Client: What surface of the target does this binder cover?

Consultant: The target is a bacterial HIT domain-containing protein, and the two-helix minibinder lies across one of its helices and the neighbouring loops. The structures and binding effects we discuss are model predictions, so experiments might show something different.

Client: The target sequence is MTKEDKKHVNLDHARQAHQIAVMKKIVADNKCPFCVENLMQYHTNPILKESEHWILTENLAPYDGVKKHYLLISKKHCTGFWELSPEAQVNLFEMFNHVRIDDAMAGGTIVMRWGDTGYNGATVTHLHAQLIFGASREEGGEKILTALGYKSKKL

The starting binder is NYEEIKRQIRETKRRAMAVINRMEEVLANQGDSAAGQRELAALEAEDYALLRQLNQLWQMEAQAQ

Predicted complex (target, then binder):
């Protein structure tokens, strides 16, 4: 393996170990880790902001090299964005904008994995969004990588 | 119906935990190898299917009270 290959495998190992630990807790405790009543039992980062519909916190396993990796966790236990009220949908983007202003973000990436986790690989089915803020191209050289789902075998 | 749902939850949890424990073992022993990573991907797919089944069963249990 090359030096670059070994570095990438090591980063995947840490993320995989965290995901396995979360999976064990979900199965063992028979509890949703993102429901409000359970969140602080599993999530050791503080709640940074809360609205009627969303909880803002930092991801416990941020992607390598990010400046910030936020979670916005739906207070409603649901798995799809279509289950959110129109008010909750609007409020999600209001919360994104508050974070953007507070952190002076010039750009970033928003991710929401929804529905059947067999399509997106999410560990927690409870609906949440991620806001990922990295370096500019000029100050950093490497791209942030993540898996979005699974390739079709039919090519 | 309610007893059948609870039996299926128990069995699905047992199977899911076995898969997760195997994933942990593969990661610890073979996580640095291509073969280990392929096995992890297969186990991950199996675990996601079992977790999906559990979520469906949990919803059915809640509806049945």
């Amino acid at each position: 393996m090359t030096k670059e290959d070994k570095k990438h495998v090591n980063l995947d190992h840490a993320r995989q170990a965290h995901q396995i630990a979360v999976m064990k807790k979900i199965v063992a405790d028979n509890k949703c880790p993102f429901c409000v009543e359970n969140l602080m039992q599993y999530h050791t980062n503080p709640i940074l902001k809360e609205s009627e519909h969303w909880i803002l916190t930092e991801n416990l396993a941020p992607y390598d090299g990010v400046k910030k990796h936020y979670l916005l966790i739906s207070k409603k236990h649901c798995t799809g964005f279509w289950e959110l009220s129109p008010e909750a949908q609007v409020n999600l983007f209001e919360m994104f904008n508050h974070v953007r202003i507070d952190d002076a973000m010039a750009g970033g990436t928003i991710v929401m994995r929804w529905g059947d986790t067999g399509y997106n690989g999410a560990t927690v089915t409870h609906l949440h969004a991620q806001l990922i803020f990295g370096a500019s191209r000029e100050e950093g050289g490497e791209k942030i990588l993540t898996a979005l789902g699974y390739k079709s075998k039919k090519l | 119906n309610y007893e059948e749902i609870k039996r299926q939850i128990r069995e699905t949890k047992r199977r899911a935990m076995a898969v997760i424990n195997r994933m942990e073992e593969v990661l610890a022993n073979q996580g640095d190898s291509a073969a280990g990573q392929r096995e992890l991907a297969a186990l991950e797919a199996e675990d996601y299917a079992l977790l999906r089944q559990l979520n469906q069963l949990w919803q059915m249990e809640a509806q049945a009270q």

In round one, the binder's second helix gets E44F and N55F. Glu44 has no steady contact, and Asn55 only grazes the target's Thr125. Does the pair improve complementarity?

Consultant: Yes, predicted binding improves, and both carry forward. Phe44 rests on the target's Gln16, Gln19, Ile20 and Met23, while Phe55 meets its His77, Cys78, Thr79, Thr125 and His126. Burying more nonpolar surface probably helps, but neither mutation can claim the credit alone.

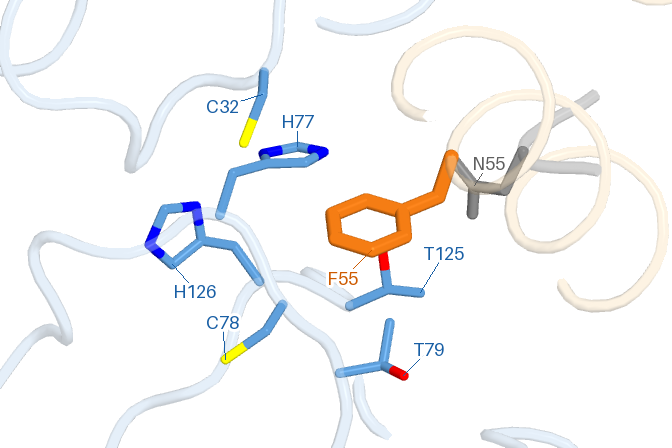
N55F is shown near the target's His77, Thr125 and His126, with the old side chain gray, the new one orange and target residues blue. In every panel, a dashed line is a polar contact in that particular model; some don't hold up in repeat predictions, and the text doesn't count them.

Client: Next, F55S and Q59H replace that Phe55 and a glutamine that brushes the target's His77 and Glu83. Keep or toss?

Consultant: Keep both; modelled binding improves. Ser55 hydrogen-bonds to the target's Thr125, and His59 lies against its His77 and bonds to that residue's backbone. These polar contacts may suit the loops better, though the two effects aren't separated.

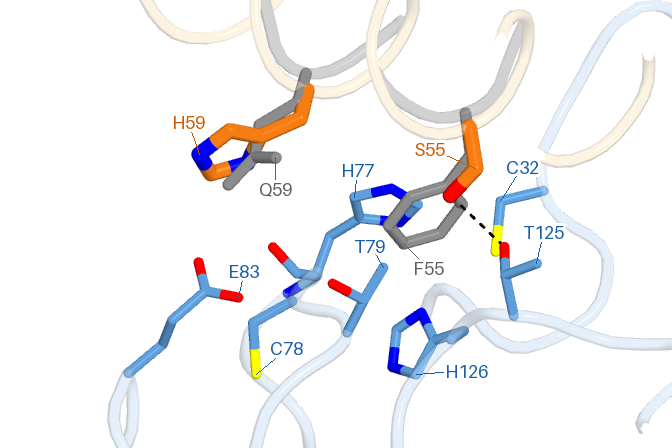
F55S and Q59H are shown with the target's His77, Glu83 and Thr125.

Client: True or false: H59M, which removes that histidine and its bond to the target's His77, weakens binding.

Consultant: False, it is predicted to bind more strongly, so Met59 stays. It spreads over the target's His77, Cys78 and Thr79. A flexible, nonpolar chain may fit this patch well enough to outweigh the lost hydrogen bond.

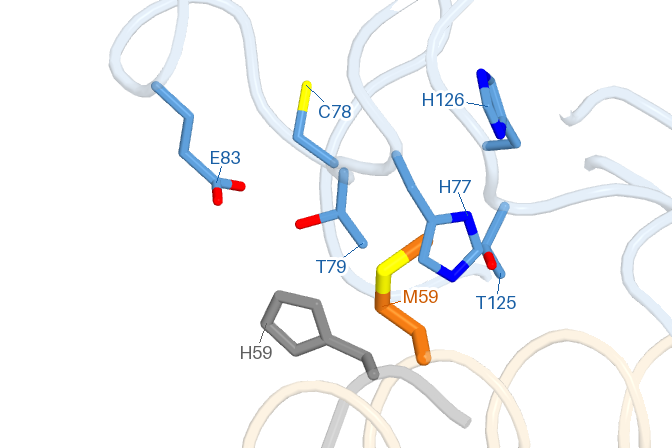
H59M is shown beside the target's His77, Cys78 and Thr79.

Client: The binder's Gln56 hydrogen-bonds to the target's Thr117. Does Q56R do anything to binding at all?

Consultant: Yes, it strengthens predicted binding and is kept. Arg56 forms a salt bridge with the target's Asp116, so pairing opposite charges is the likely benefit. The binder's Tyr48 also gains a hydrogen bond to the target's Gln19.

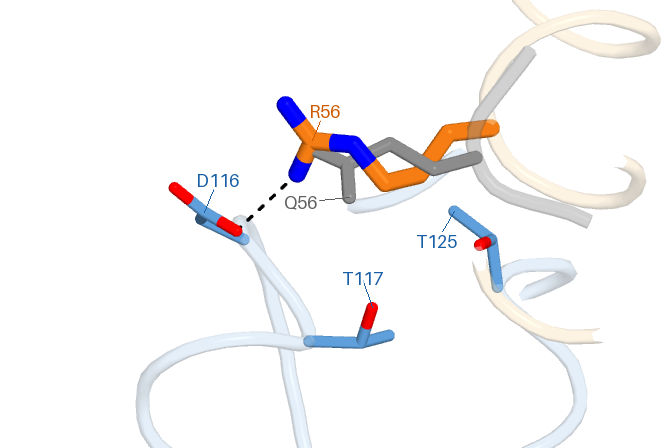
Q56R is shown with the target's Asp116 and Thr117.

Client: The binder's Ser55 now bonds to both the backbone and side chain of the target's Thr125. Is S55F better, worse or the same as the best design so far?

Consultant: Far worse in the prediction, so serine stays. The binder shifts, and Phe55 lands on the target's Ile26, Lys31 and Tyr42. The ring fitted in round one, but with Arg56 and Met59 present it may lack room, and it cannot make serine's bonds.

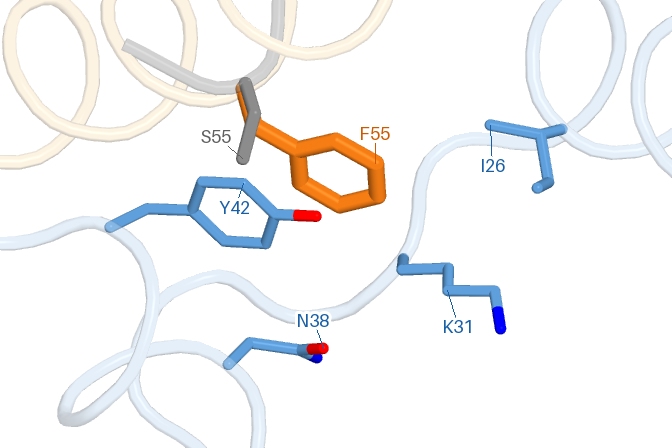
S55F is shown in overlaid poses near the target's Ile26, Lys31 and Tyr42.

Client: The binder's Leu40 makes only glancing contact with the target's Gln16. Does L40E improve the fit?

Consultant: No, computed binding worsens, and we keep leucine. Glu40 touches Gln16 just as lightly, but the binder's Asp32 and Gln37 lose their hydrogen bonds to the target's His13 and Gln16. The added charge may unsettle this end of the interface.

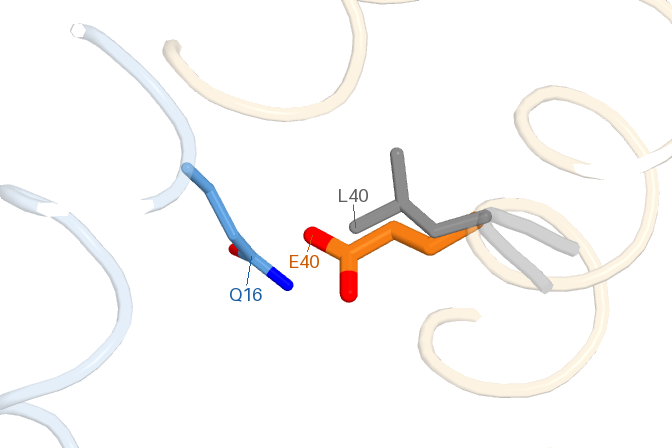
L40E is shown beside the target's Gln16.

Client: M59F changes the methionine covering the target's His77, Cys78 and Thr79. Keep or toss?

Consultant: Toss; predicted binding falls sharply. Phe59 covers the same patch and also reaches the target's Thr125 and His126, while the binder's Trp58 loses touch with the target's Ile26. The contacts don't readily explain so large a drop.

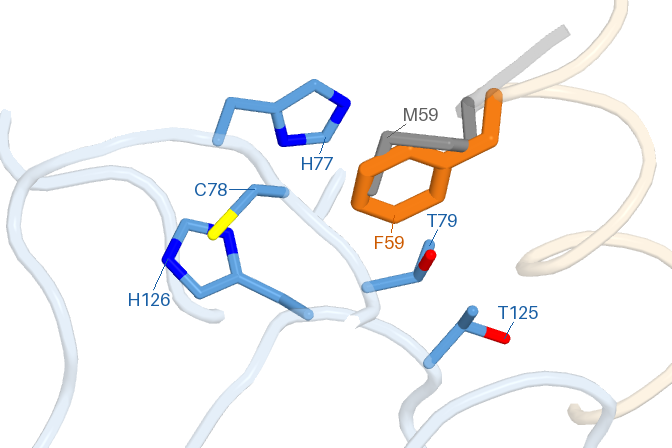
M59F is shown with the target's His77, Cys78, Thr79, Thr125 and His126.

Client: The binder's Tyr2 has no lasting contact with the target. True or false: Y2R makes a weaker binder.

Consultant: True, it is predicted to be weaker, so it is dropped. Arg2 makes no lasting contact either, and the binder's Trp58 comes away from the target's Pro33. Any effect appears indirect.

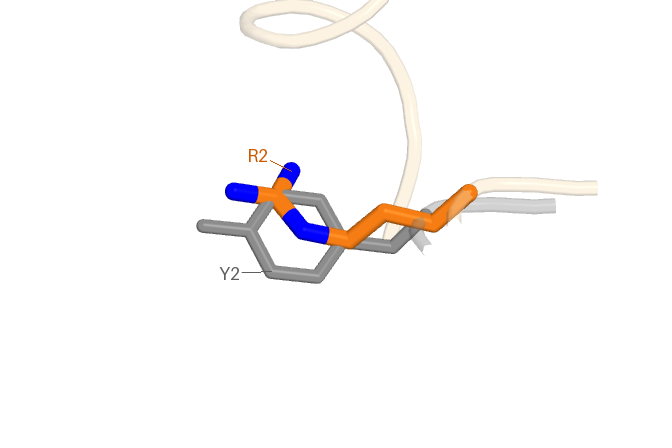
Y2R is shown, with no target residue near enough to draw.

Client: The binder's Leu27 sits against the target's His13, Gln16 and Ala17, while its Gln63 has no stable partner. Do L27K and Q63L together do anything to binding?

Consultant: Yes, they greatly weaken it in the model, and neither is kept. No reliable bound arrangement emerges. Burying lysine's charge where leucine sat could be costly, but this round cannot divide the blame.

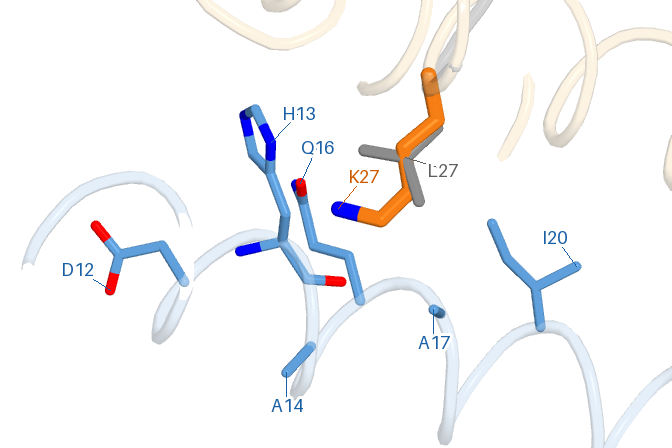
L27K is laid onto the earlier pose, near the target's His13, Gln16 and Ala17.

Client: And Q63L alone, replacing that unpartnered glutamine: better, worse or the same?

Consultant: Much worse, by prediction, so glutamine remains. The binder moves, Leu63 settles on the target's Asn59 and Leu71, and the binder's Lys13 leaves the target's Ala28. An exposed leucine may favor a competing placement.

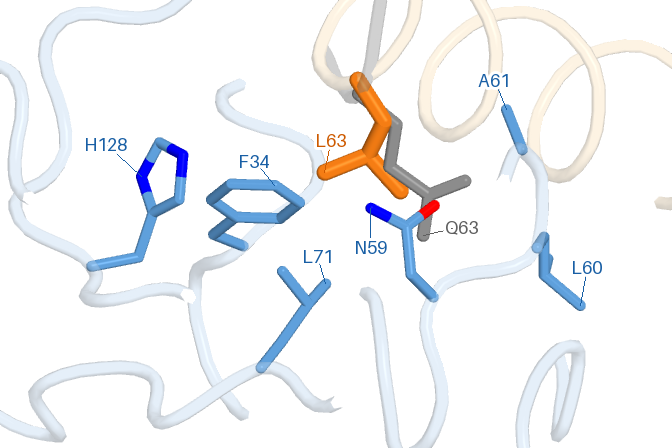
Q63L is shown in overlaid poses near the target's Asn59 and Leu71.

Client: The binder's Gln37 hydrogen-bonds to the target's Gln16. Does Q37R improve complementarity?

Consultant: No, expected binding is about the same, and the best design so far stands. Arg37 finds no steady partner. The bond to Gln16 seems dispensable, so its loss alone probably doesn't explain L40E.

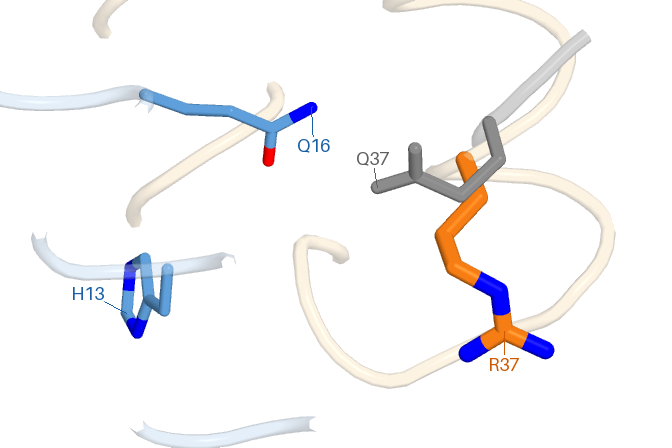
Q37R is shown with the target's His13 and Gln16.

Client: Now Y2R with L27K, changing the noncontacting tyrosine and the leucine on the target's His13, Gln16 and Ala17. Keep or toss?

Consultant: Toss; predicted binding is far worse, and the model cannot place the binder with confidence. Y2R alone still allowed a placement, which casts suspicion on Lys27.

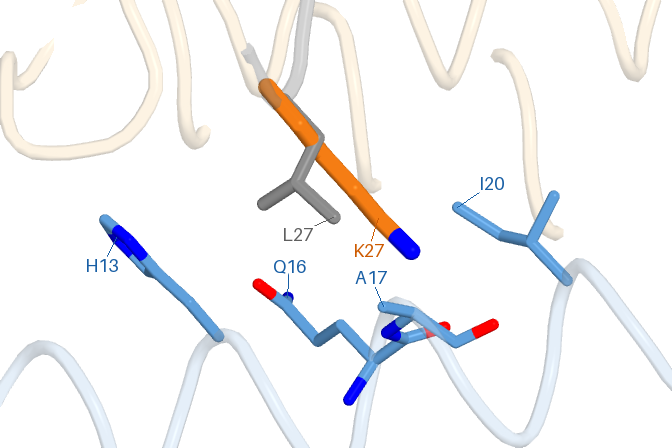
L27K is laid onto the earlier pose, beside the target's His13, Gln16, Ala17 and Ile20.

Client: True or false: L27K with S55F, replacing that same leucine and the serine bonded to the target's Thr125, weakens binding.

Consultant: True, severely in the prediction, so both are discarded. Again there is no dependable pose. S55F alone only displaced the binder, so Lys27 probably adds damage, although it never appears by itself.

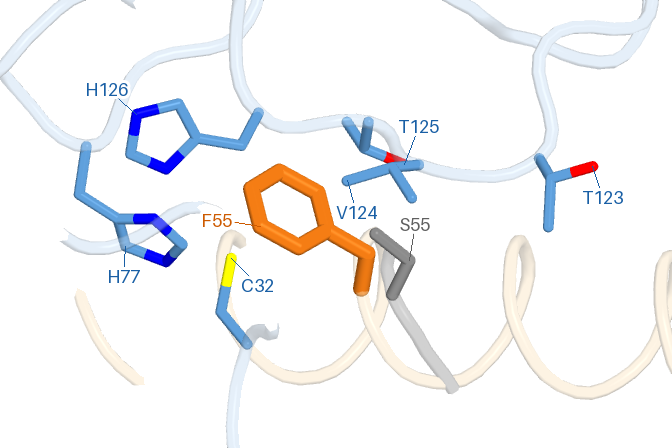
S55F is laid onto the earlier pose, near the target's His77, Thr125 and His126.

Client: The binder's Phe44 lies on the target's Gln19, Ile20 and Met23. Does F44N have any effect?

Consultant: Yes, modelled binding weakens drastically, with no convincing complex, so Phe44 stays. Small, polar asparagine presumably cannot cover this largely hydrophobic patch, which the original glutamate also failed to engage.

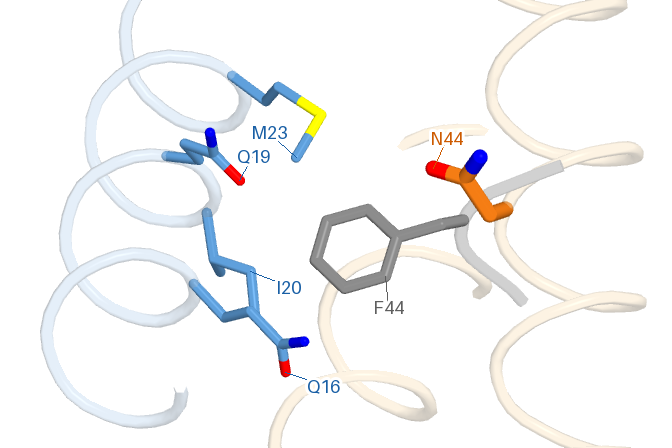
F44N is shown with the target's Gln16, Gln19, Ile20 and Met23.

Client: Y2R with S55F replaces the noncontacting tyrosine and the serine that holds the target's Thr125. How does that compare with the best design so far?

Consultant: It is predicted to be worse and isn't kept. Arg2 remains unengaged, while the binder shifts and Phe55 meets target residues including Ile26, Lys31, Pro33 and Tyr42. This resembles the displacement with S55F alone, though the contacts don't explain the milder penalty.

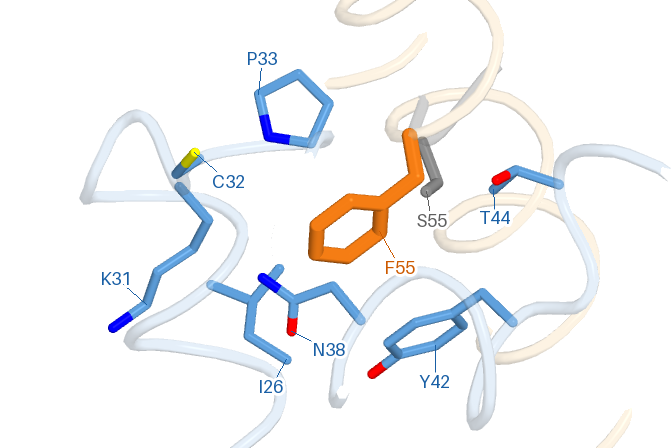
S55F is shown in overlaid poses with the target's Ile26, Lys31, Pro33 and Tyr42.

Client: The binder's Arg56 pairs with the target's Asp116, and its Gln63 is free. Do R56M and Q63L improve the fit?

Consultant: No, computed binding is far worse, and both are dropped. The binder relocates, putting Met56 on the target's Leu60 and Leu63 on its Asn59 and Leu71. Losing the salt bridge may hurt, but Q63L already causes a large drop alone.

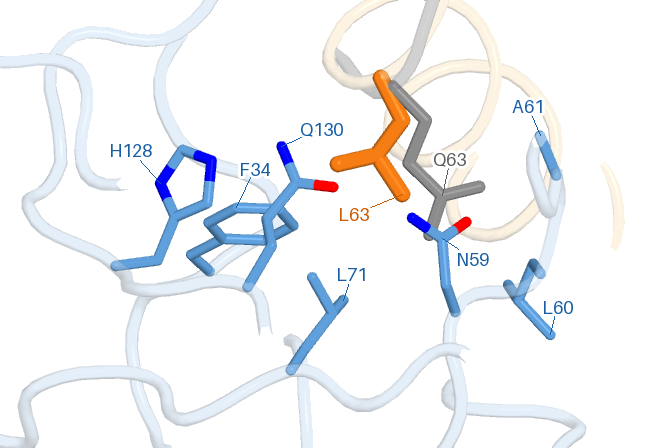
Q63L is shown in overlaid poses with the target's Asn59, Leu60 and Leu71.

Client: S55N returns the original asparagine in place of the serine bonded to the target's Thr125. Keep or toss?

Consultant: Toss; predicted binding drops steeply. Asn55 hydrogen-bonds to the target's His77 and Thr125, but the binder's Leu51, Arg52 and Leu54 lose contact with the target's Thr123, Ala122 and Val27, respectively. The larger side chain may prop the helix away from the surface.

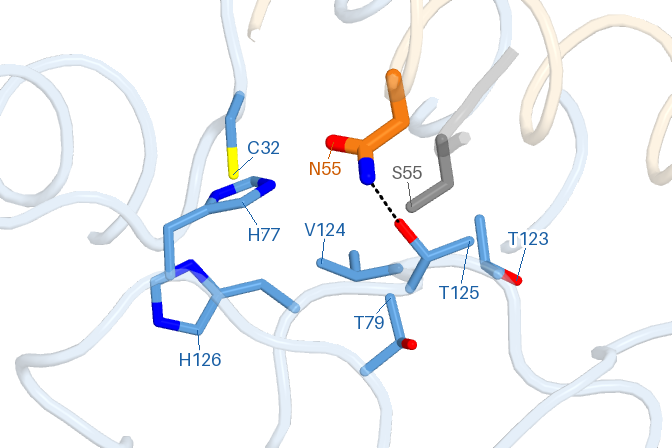
S55N is shown with the target's His77, Thr123 and Thr125.

Client: Which design is best overall?

Consultant: The one from round four, carrying E44F, N55S, Q56R and Q59M relative to the start. It is predicted to bind far better than the starting binder, with a confidently modelled interface.

Its sequence is NYEEIKRQIRETKRRAMAVINRMEEVLANQGDSAAGQRELAALFAEDYALLRQLSRLWMMEAQAQ

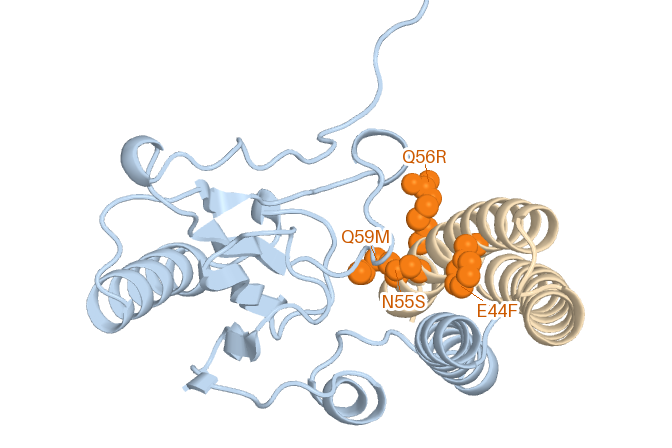
The final complex shows the target in pale blue, the binder in pale orange and the side chains that differ from the start as orange spheres.

Client: So what does this target want from a binder?

Consultant: The predictions favor nonpolar coverage of the target's helix: the binder's Phe44 over Ile20 and Met23, and probably its Leu27 against His13, Gln16 and Ala17. The binder's Met17 and Ile20 cover the target's Lys24 and Val27, and its Trp58 lies by the target's Asn30, though none of these is varied.

Along the target's loops, they favor a small hydrogen-bonding serine at binder position 55 for Thr125, a positive arginine at 56 for Asp116, and a flexible methionine at 59 over His77, Cys78 and Thr79. Binder position 37 tolerates arginine as well as glutamine.

In this design, they argue against asparagine at 44, larger side chains at 55, phenylalanine at 59, glutamate at 40 and probably lysine at 27. Even positions without steady contacts need care, since arginine at 2 and leucine at 63 each lower predicted binding.